Student: My target is a bacterial toxin of the BrnT family, and my binder is a nanobody, numbered sequentially along its chain.

Target sequence: MTPLQLRFVDNAFKHGVTEDEIWEVFLNRNLSCVIVLYRKSGAEKIYNALGASEAGRYLVIGFVKETERTYRVIHANDMKDFERKRFKKLRHKK

Starting nanobody: DVQLVESGGGLVQPGGSLRLSCAASESILSKYPMAWYRQGPGEQRELVAVIFTRGSTFYADSVKGRFTISRDNAKNMVYLLMSNLRPEDTAVYYCNRIQRRPWGQGTQVTVSS

Co-folded model of the target and the binder:
């Protein structure tokens, strides 16, 4: 179901990932992101979206689902090597 | 604050075409993804199309293959070319940066025989 809505906390941008790059990760259907559960914090579940920007920057976007259609983005970082390997493996699964 | 003004709507028959325009008051289009949204009667506003800063695009499934988003950064314009229009495309169409407020007045598109 589209459209997705994103909300950003102030700290989400502290590692130099732009809002545009975060949108690119979620919206690019040719390079679909992979969403995995990252951790539980009390009743709150934190997810990671693993994906790439338009320019090919591999990113991990941490978010909480506020609703089925609204995600609150809490952080965004470049992928580490193990995350890139995981992302490539998961993308080859169909 | 950047002002965005939508235009180009109107009444059109099913199967027809329209081009919507979005004029920006400042040179911001090369810096931000731009989007068209629409809101039909009694419906929530939905994302229709996005053009990213490097030119790639996204389309909602309901319009893919029929609508084309484009922009002219020199003229500070974003466009939505709508082809093969259907009654369910009837809505007020809004242009903005993705999810930014405030919304403009929009431009009405009505598809009716």
């Amino acid at each position: 179901m589209t459209p997705l809505q994103l909300r950003f906390v102030d700290n989400a941008f502290k590692h130099g990932v732009t809002e545009d790059e975060i949108w690119e990760v979620f919206l690019n259907r040719n390079l679909s992101c992979v969403i995995v559960l990252y951790r539980k914090s009390g009743a709150e579940k934190i997810y990671n979206a693993l994906g790439a920007s338009e320019a090919g920057r591999y990113l991990v976007i941490g978010f909480v689902k506020e609703t089925e259609r609204t995600y609150r983005v809490i952080h965004a970082n470049d992928m580490k090597d193990f995350e890139r390997k995981r992302f490539k493996k998961l993308r080859h699964k169909k | 604050d950047v002002q965005l003004v939508e235009s180009g709507g109107g009444l059109v028959q099913p199967g027809g075409s329209l081009r919507l325009s979005c004029a920006a008051s400042e040179s911001i289009l090369s810096k931000y993804p731009m989007a068209w949204y629409r809101q039909g009667p009694g419906e929530q506003r939905e994302l229709v199309a996005v053009i990213f800063t490097r030119g790639s695009t996204f389309y909602a499934d309901s319009v893919k293959g029929r609508f084309t988003i484009s922009r002219d950064n020199a003229k500070n314009m974003v466009y939505l070319l709508m082809s093969n229009l259907r009654p369910e495309d009837t809505a007020v169409y809004y242009c903005n940066r993705i999810q930014r407020r405030p919304w403009g007045q929009g431009t009405q598109v009505t598809v009716s025989s």

Where is the site?

Tutor: It spans the target's helix from E19 to L27, the loop after it, the N-terminal segment, and E54 and A55. All structures and binding outcomes here are computed, not measured. The best design so far is our template.

Student: The binder's P33, in CDR1, rests against target D20. Before I order P33K, does it hurt binding?

Tutor: Yes, predicted binding suffers. No reliable pose emerges, so the cause is unclear, but a positive charge near D20 is apparently not enough.

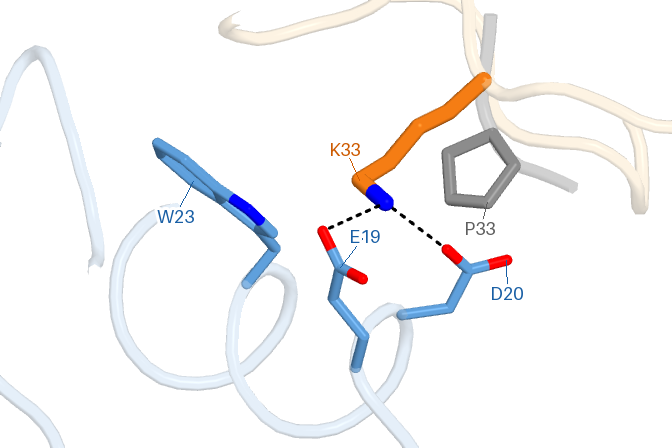
P33K beside target E19, D20 and W23, with the old side chain gray, the new one orange and target residues blue, as in every close-up. Throughout, dashed lines are the polar contacts of just the one model drawn; the text goes by what most predictions agree on, which may be fewer bonds.

Student: Q99, in CDR3, touches target Q5 and W23 and hydrogen-bonds to the L6 backbone. Is Q99N worth synthesizing?

Tutor: No, it is predicted to bind worse, and its placement is uncertain. Asparagine's shorter amide may not reach that backbone.

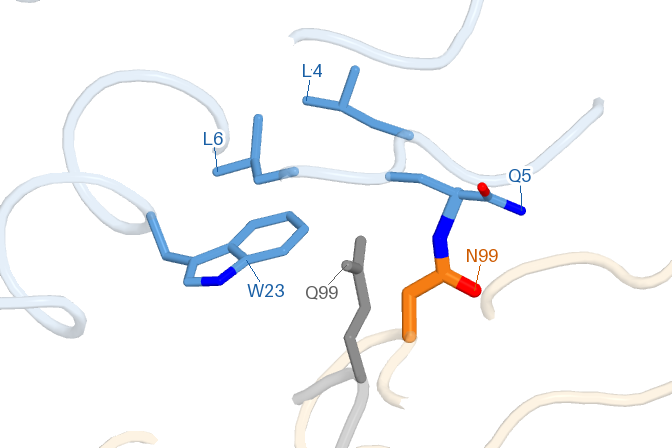
Q99N with target L4, Q5, L6 and W23.

Student: V50, in CDR2, grazes target L27. Does V50T improve binding?

Tutor: No, modelled binding worsens, with no dependable pose. A hydroxyl may be unwelcome beside leucine.

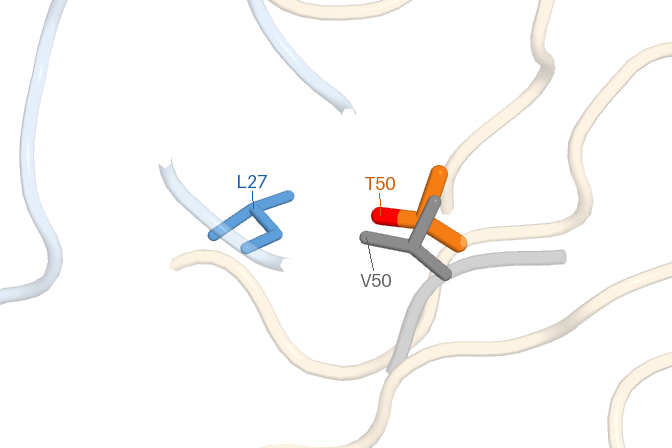
V50T with target L27.

Student: R97, in CDR3, has no consistent target contact. Is R97N stronger than the template?

Tutor: No, it is predicted to be weaker and docks uncertainly. The contacts don't explain why.

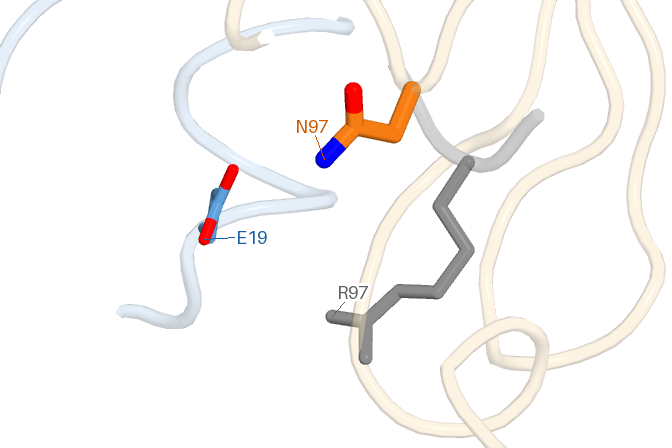
R97N with target E19.

Student: F52, in CDR2, lies against target E24, L27 and E54. Is F52Q predicted to bind more strongly?

Tutor: No, far more weakly, with no convincing pose. A flexible, polar glutamine probably cannot replace the ring's broad surface.

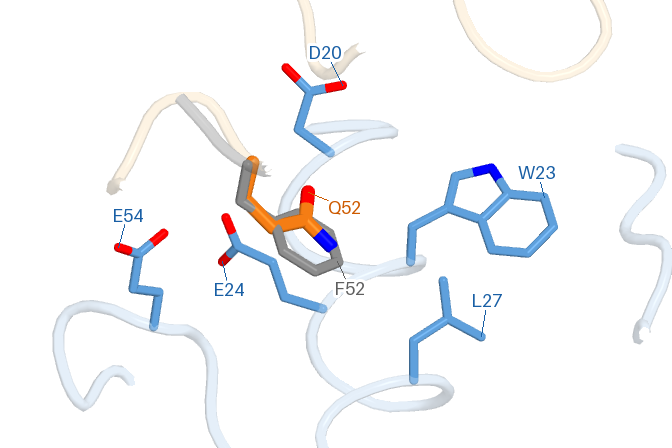
F52Q laid onto the template's pose, with target D20, W23, E24, L27 and E54.

Student: R100, in CDR3, only brushes target E19. What's the likely effect of R100K?

Tutor: A predicted gain in binding. Lysine forms a salt bridge with E19, perhaps because its compact charged tip is easier to position there. This design becomes the template.

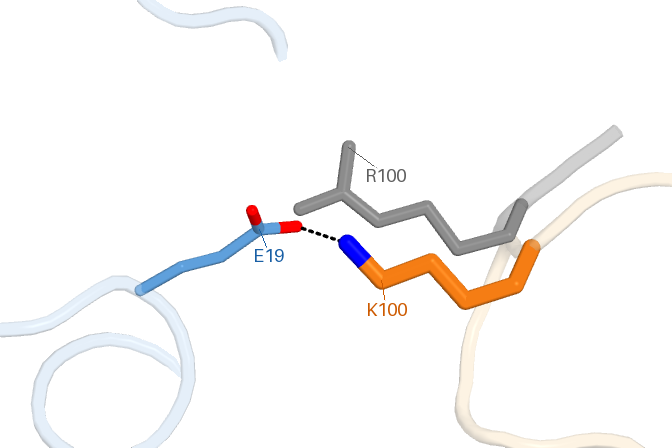
R100K with target E19.

Student: S56, in CDR2, nestles against target E54, hydrogen-bonding through both backbone and side chain. Would S56G hurt binding?

Tutor: Yes, in the prediction it does. Glycine keeps only the backbone bond, so serine's hydroxyl and packing probably matter.

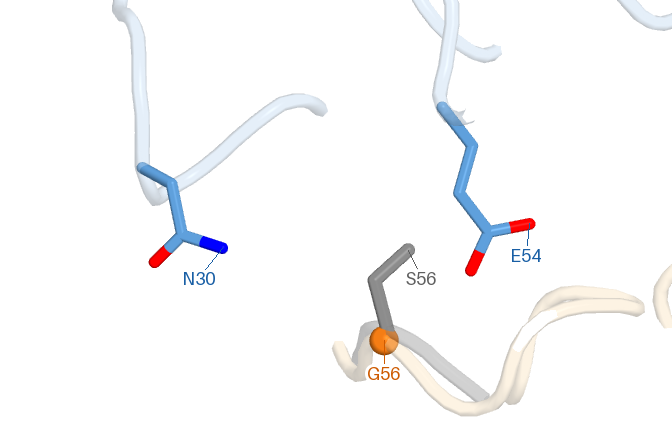
S56G with target N30 and E54.

Student: Back to Q99, which meets target Q5, W23 and the L6 backbone. Is Q99L worth making?

Tutor: No, expected binding is much worse, and the pose is unresolved. Leucine's side chain cannot hydrogen-bond. Together with Q99N, this suggests the position needs both reach and a polar tip.

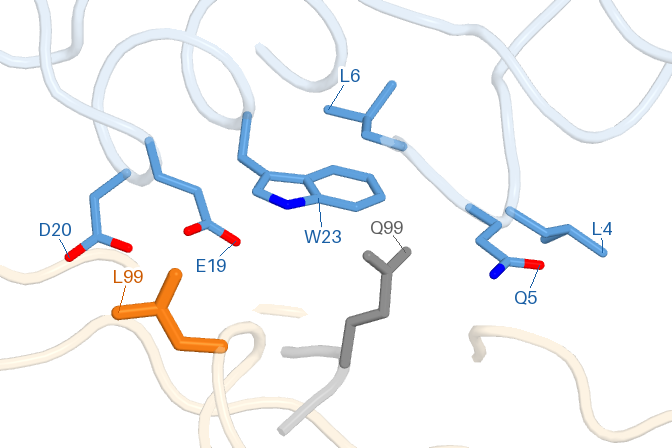
Q99L laid onto the template's pose, with target L4, Q5, L6, E19, D20 and W23.

Student: P33 still sits against target D20. Does P33L improve binding?

Tutor: Yes, predicted binding improves. Leucine contacts D20 and E24 and adds a backbone hydrogen bond to D20, plausibly using the NH that proline lacks. Lysine has that NH too, so the side chain must presumably also fit.

Elsewhere, F52 gains contact with target N28, and Q99 with L6. The framework's L47 loses target L27, and D61 loses its salt bridge to R29. The template now carries P33L and R100K.

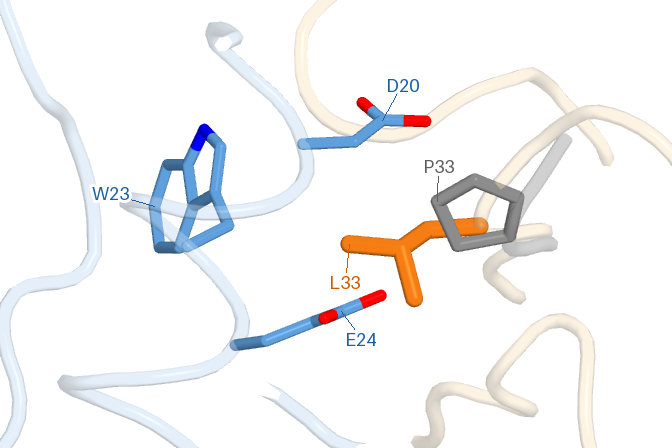
P33L with target D20, W23 and E24.

Student: F58, in CDR2, spans target T2, L27 and R29. Is F58T a stronger binder?

Tutor: No, it is computed to be far weaker. Threonine touches and hydrogen-bonds to R29 but gives up T2 and L27. The binder's Y37 picks up target P3, while Q99 loses Q5 and L6, backbone bond included. The ring may steady the whole N-terminal side of the site.

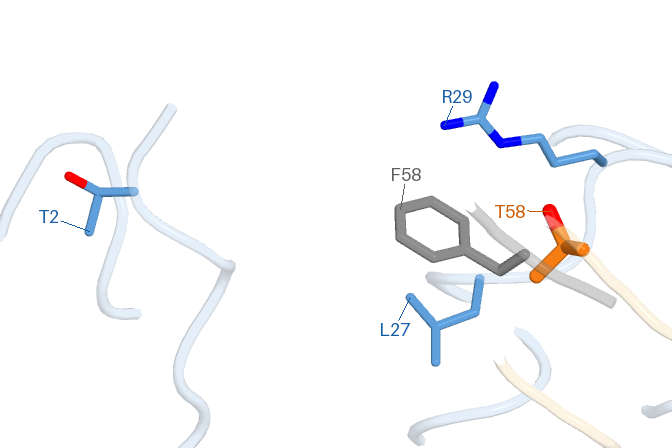
F58T with target T2, L27 and R29.

Student: In this template, V50 sits against target L27. Is V50I predicted to bind more strongly?

Tutor: No, much more weakly. Isoleucine only skims W23 and L27, while F52 loses N28 and S56 loses its packing with E54. The extra carbon may push the surfaces apart. Given V50T, both size and nonpolar character seem to count.

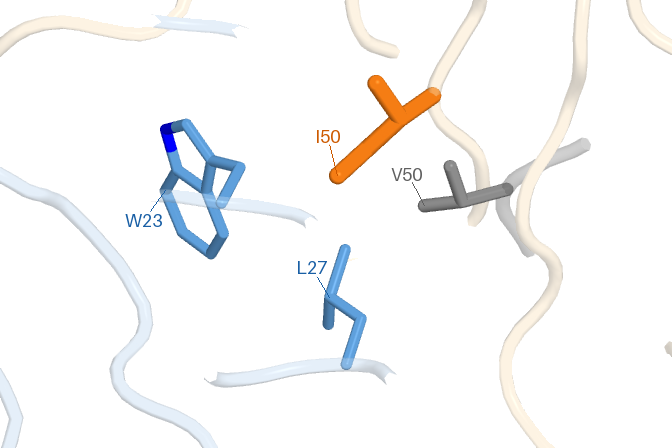
V50I with target W23 and L27.

Student: What's the likely effect of F58Y, at the ring touching target T2, L27 and R29?

Tutor: No real change is predicted, so the template stays. Tyrosine keeps those contacts, and D61 regains its salt bridge to R29. The shared ring appears to be what matters.

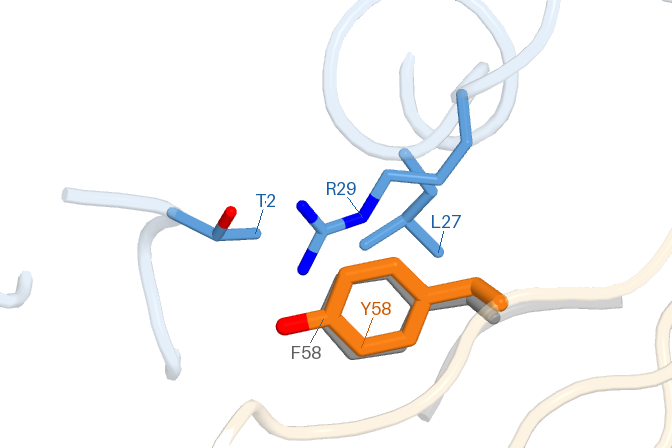
F58Y with target T2, L27 and R29.

Student: R54, in CDR2, touches target E54 and A55, with a backbone hydrogen bond to E54. Does R54M hurt binding?

Tutor: No, it is essentially neutral in the model, and we keep arginine. Methionine preserves those contacts, T53 adds a hydrogen bond to E54, and the D61 bridge to R29 returns. The positive charge seems dispensable, even beside a glutamate.

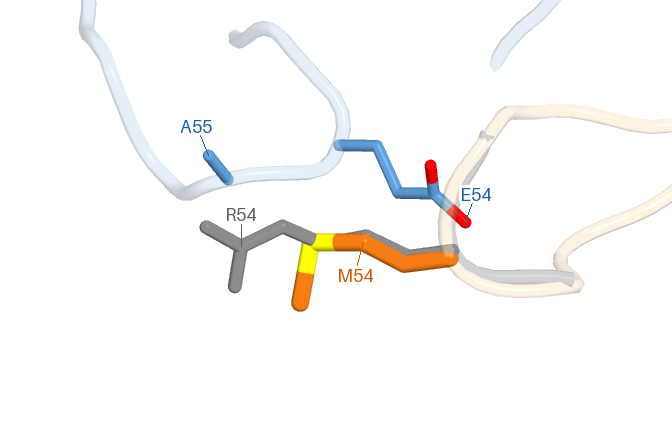
R54M with target E54 and A55.

Student: L33 contacts target D20 and E24, and its backbone bonds to D20. Is L33I worth synthesizing?

Tutor: No, predicted binding drops sharply. Isoleucine touches both residues but loses the backbone bond, and S56 no longer packs against E54. Branching so near the backbone may disturb the loop's geometry.

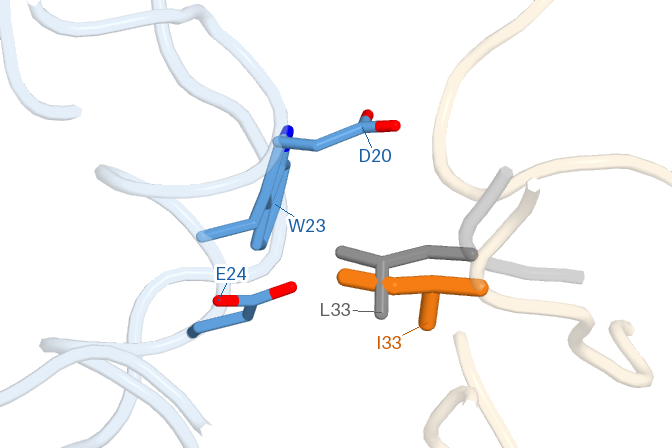
L33I with target D20, W23 and E24.

Student: Y59, in CDR2, makes only glancing contact with target R29. Does Y59F improve binding?

Tutor: No, it is predicted to be roughly neutral, and isn't kept. A backbone hydrogen bond to R29 appears, but the missing hydroxyl seems unimportant.

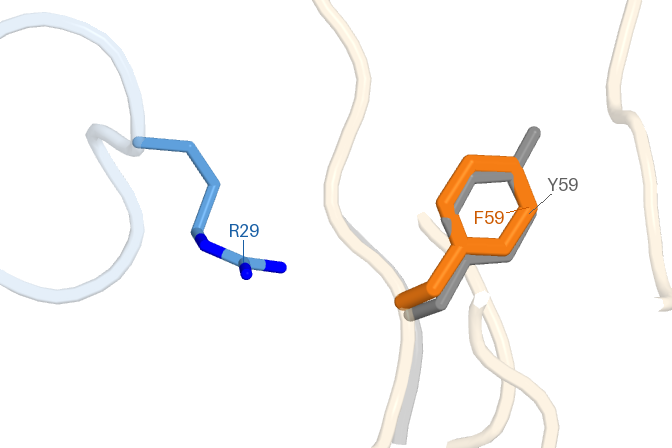
Y59F with target R29.

Student: And Y59E, at that same faint contact with target R29? Is it stronger than the template?

Tutor: No, its computed binding is equivalent, so tyrosine stays. Glutamate also bonds to R29 through its backbone, and the salt bridge that appears comes from D61. This side chain probably contributes little.

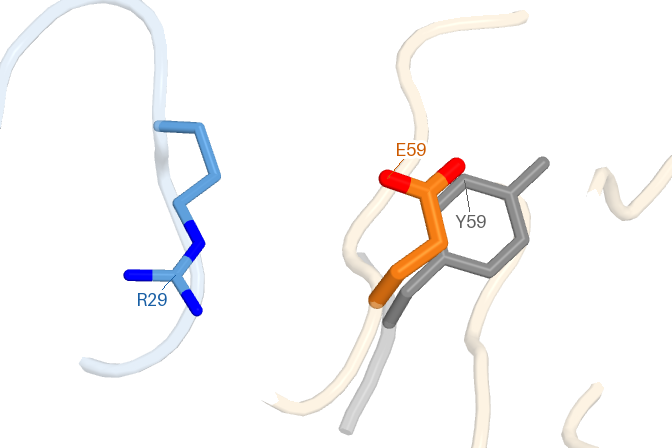
Y59E with target R29.

Student: Which design is best overall?

Tutor: The one with P33L and R100K. It is predicted to bind far better than the starting nanobody, with a moderately confident interface.

Final sequence: DVQLVESGGGLVQPGGSLRLSCAASESILSKYLMAWYRQGPGEQRELVAVIFTRGSTFYADSVKGRFTISRDNAKNMVYLLMSNLRPEDTAVYYCNRIQKRPWGQGTQVTVSS

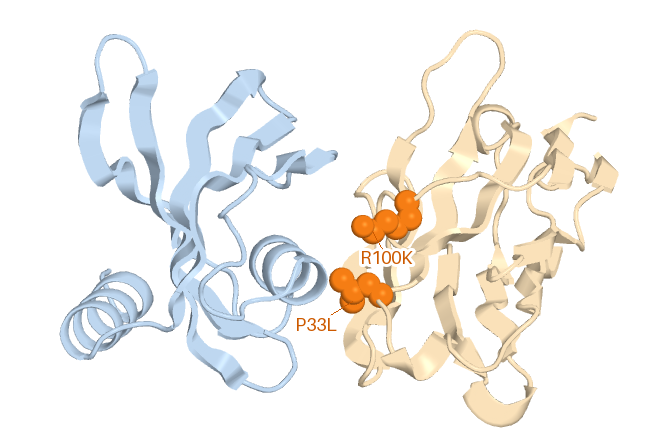
The final complex, with the target pale blue, the binder pale orange and the substituted side chains as orange spheres.

Student: So what does this target want from a binder?

Tutor: The predictions favor a closely fitted nonpolar patch around target L27: valine at binder position 50, phenylalanine at 52, and phenylalanine or tyrosine at 58. Polar contacts surround it. L33 bonds through its backbone to D20, S56 and the neighboring CDR2 backbone hold E54, Q99 reaches the L6 backbone, and K100 pairs with E19. I98 and Q99 also cover target W23.

Positions 54 and 59 tolerate the substitutions tried, and restoring the D61 salt bridge to R29 brings no evident gain.

The predictions argue against giving up the ring at 52 or 58, making 50 larger or polar, shortening Q99 or removing its amide, and stripping S56's side chain. They also disfavor lysine or isoleucine at 33 and asparagine at 97. Even near-identical side chains can fare very differently here, so shape deserves as much attention as chemical class.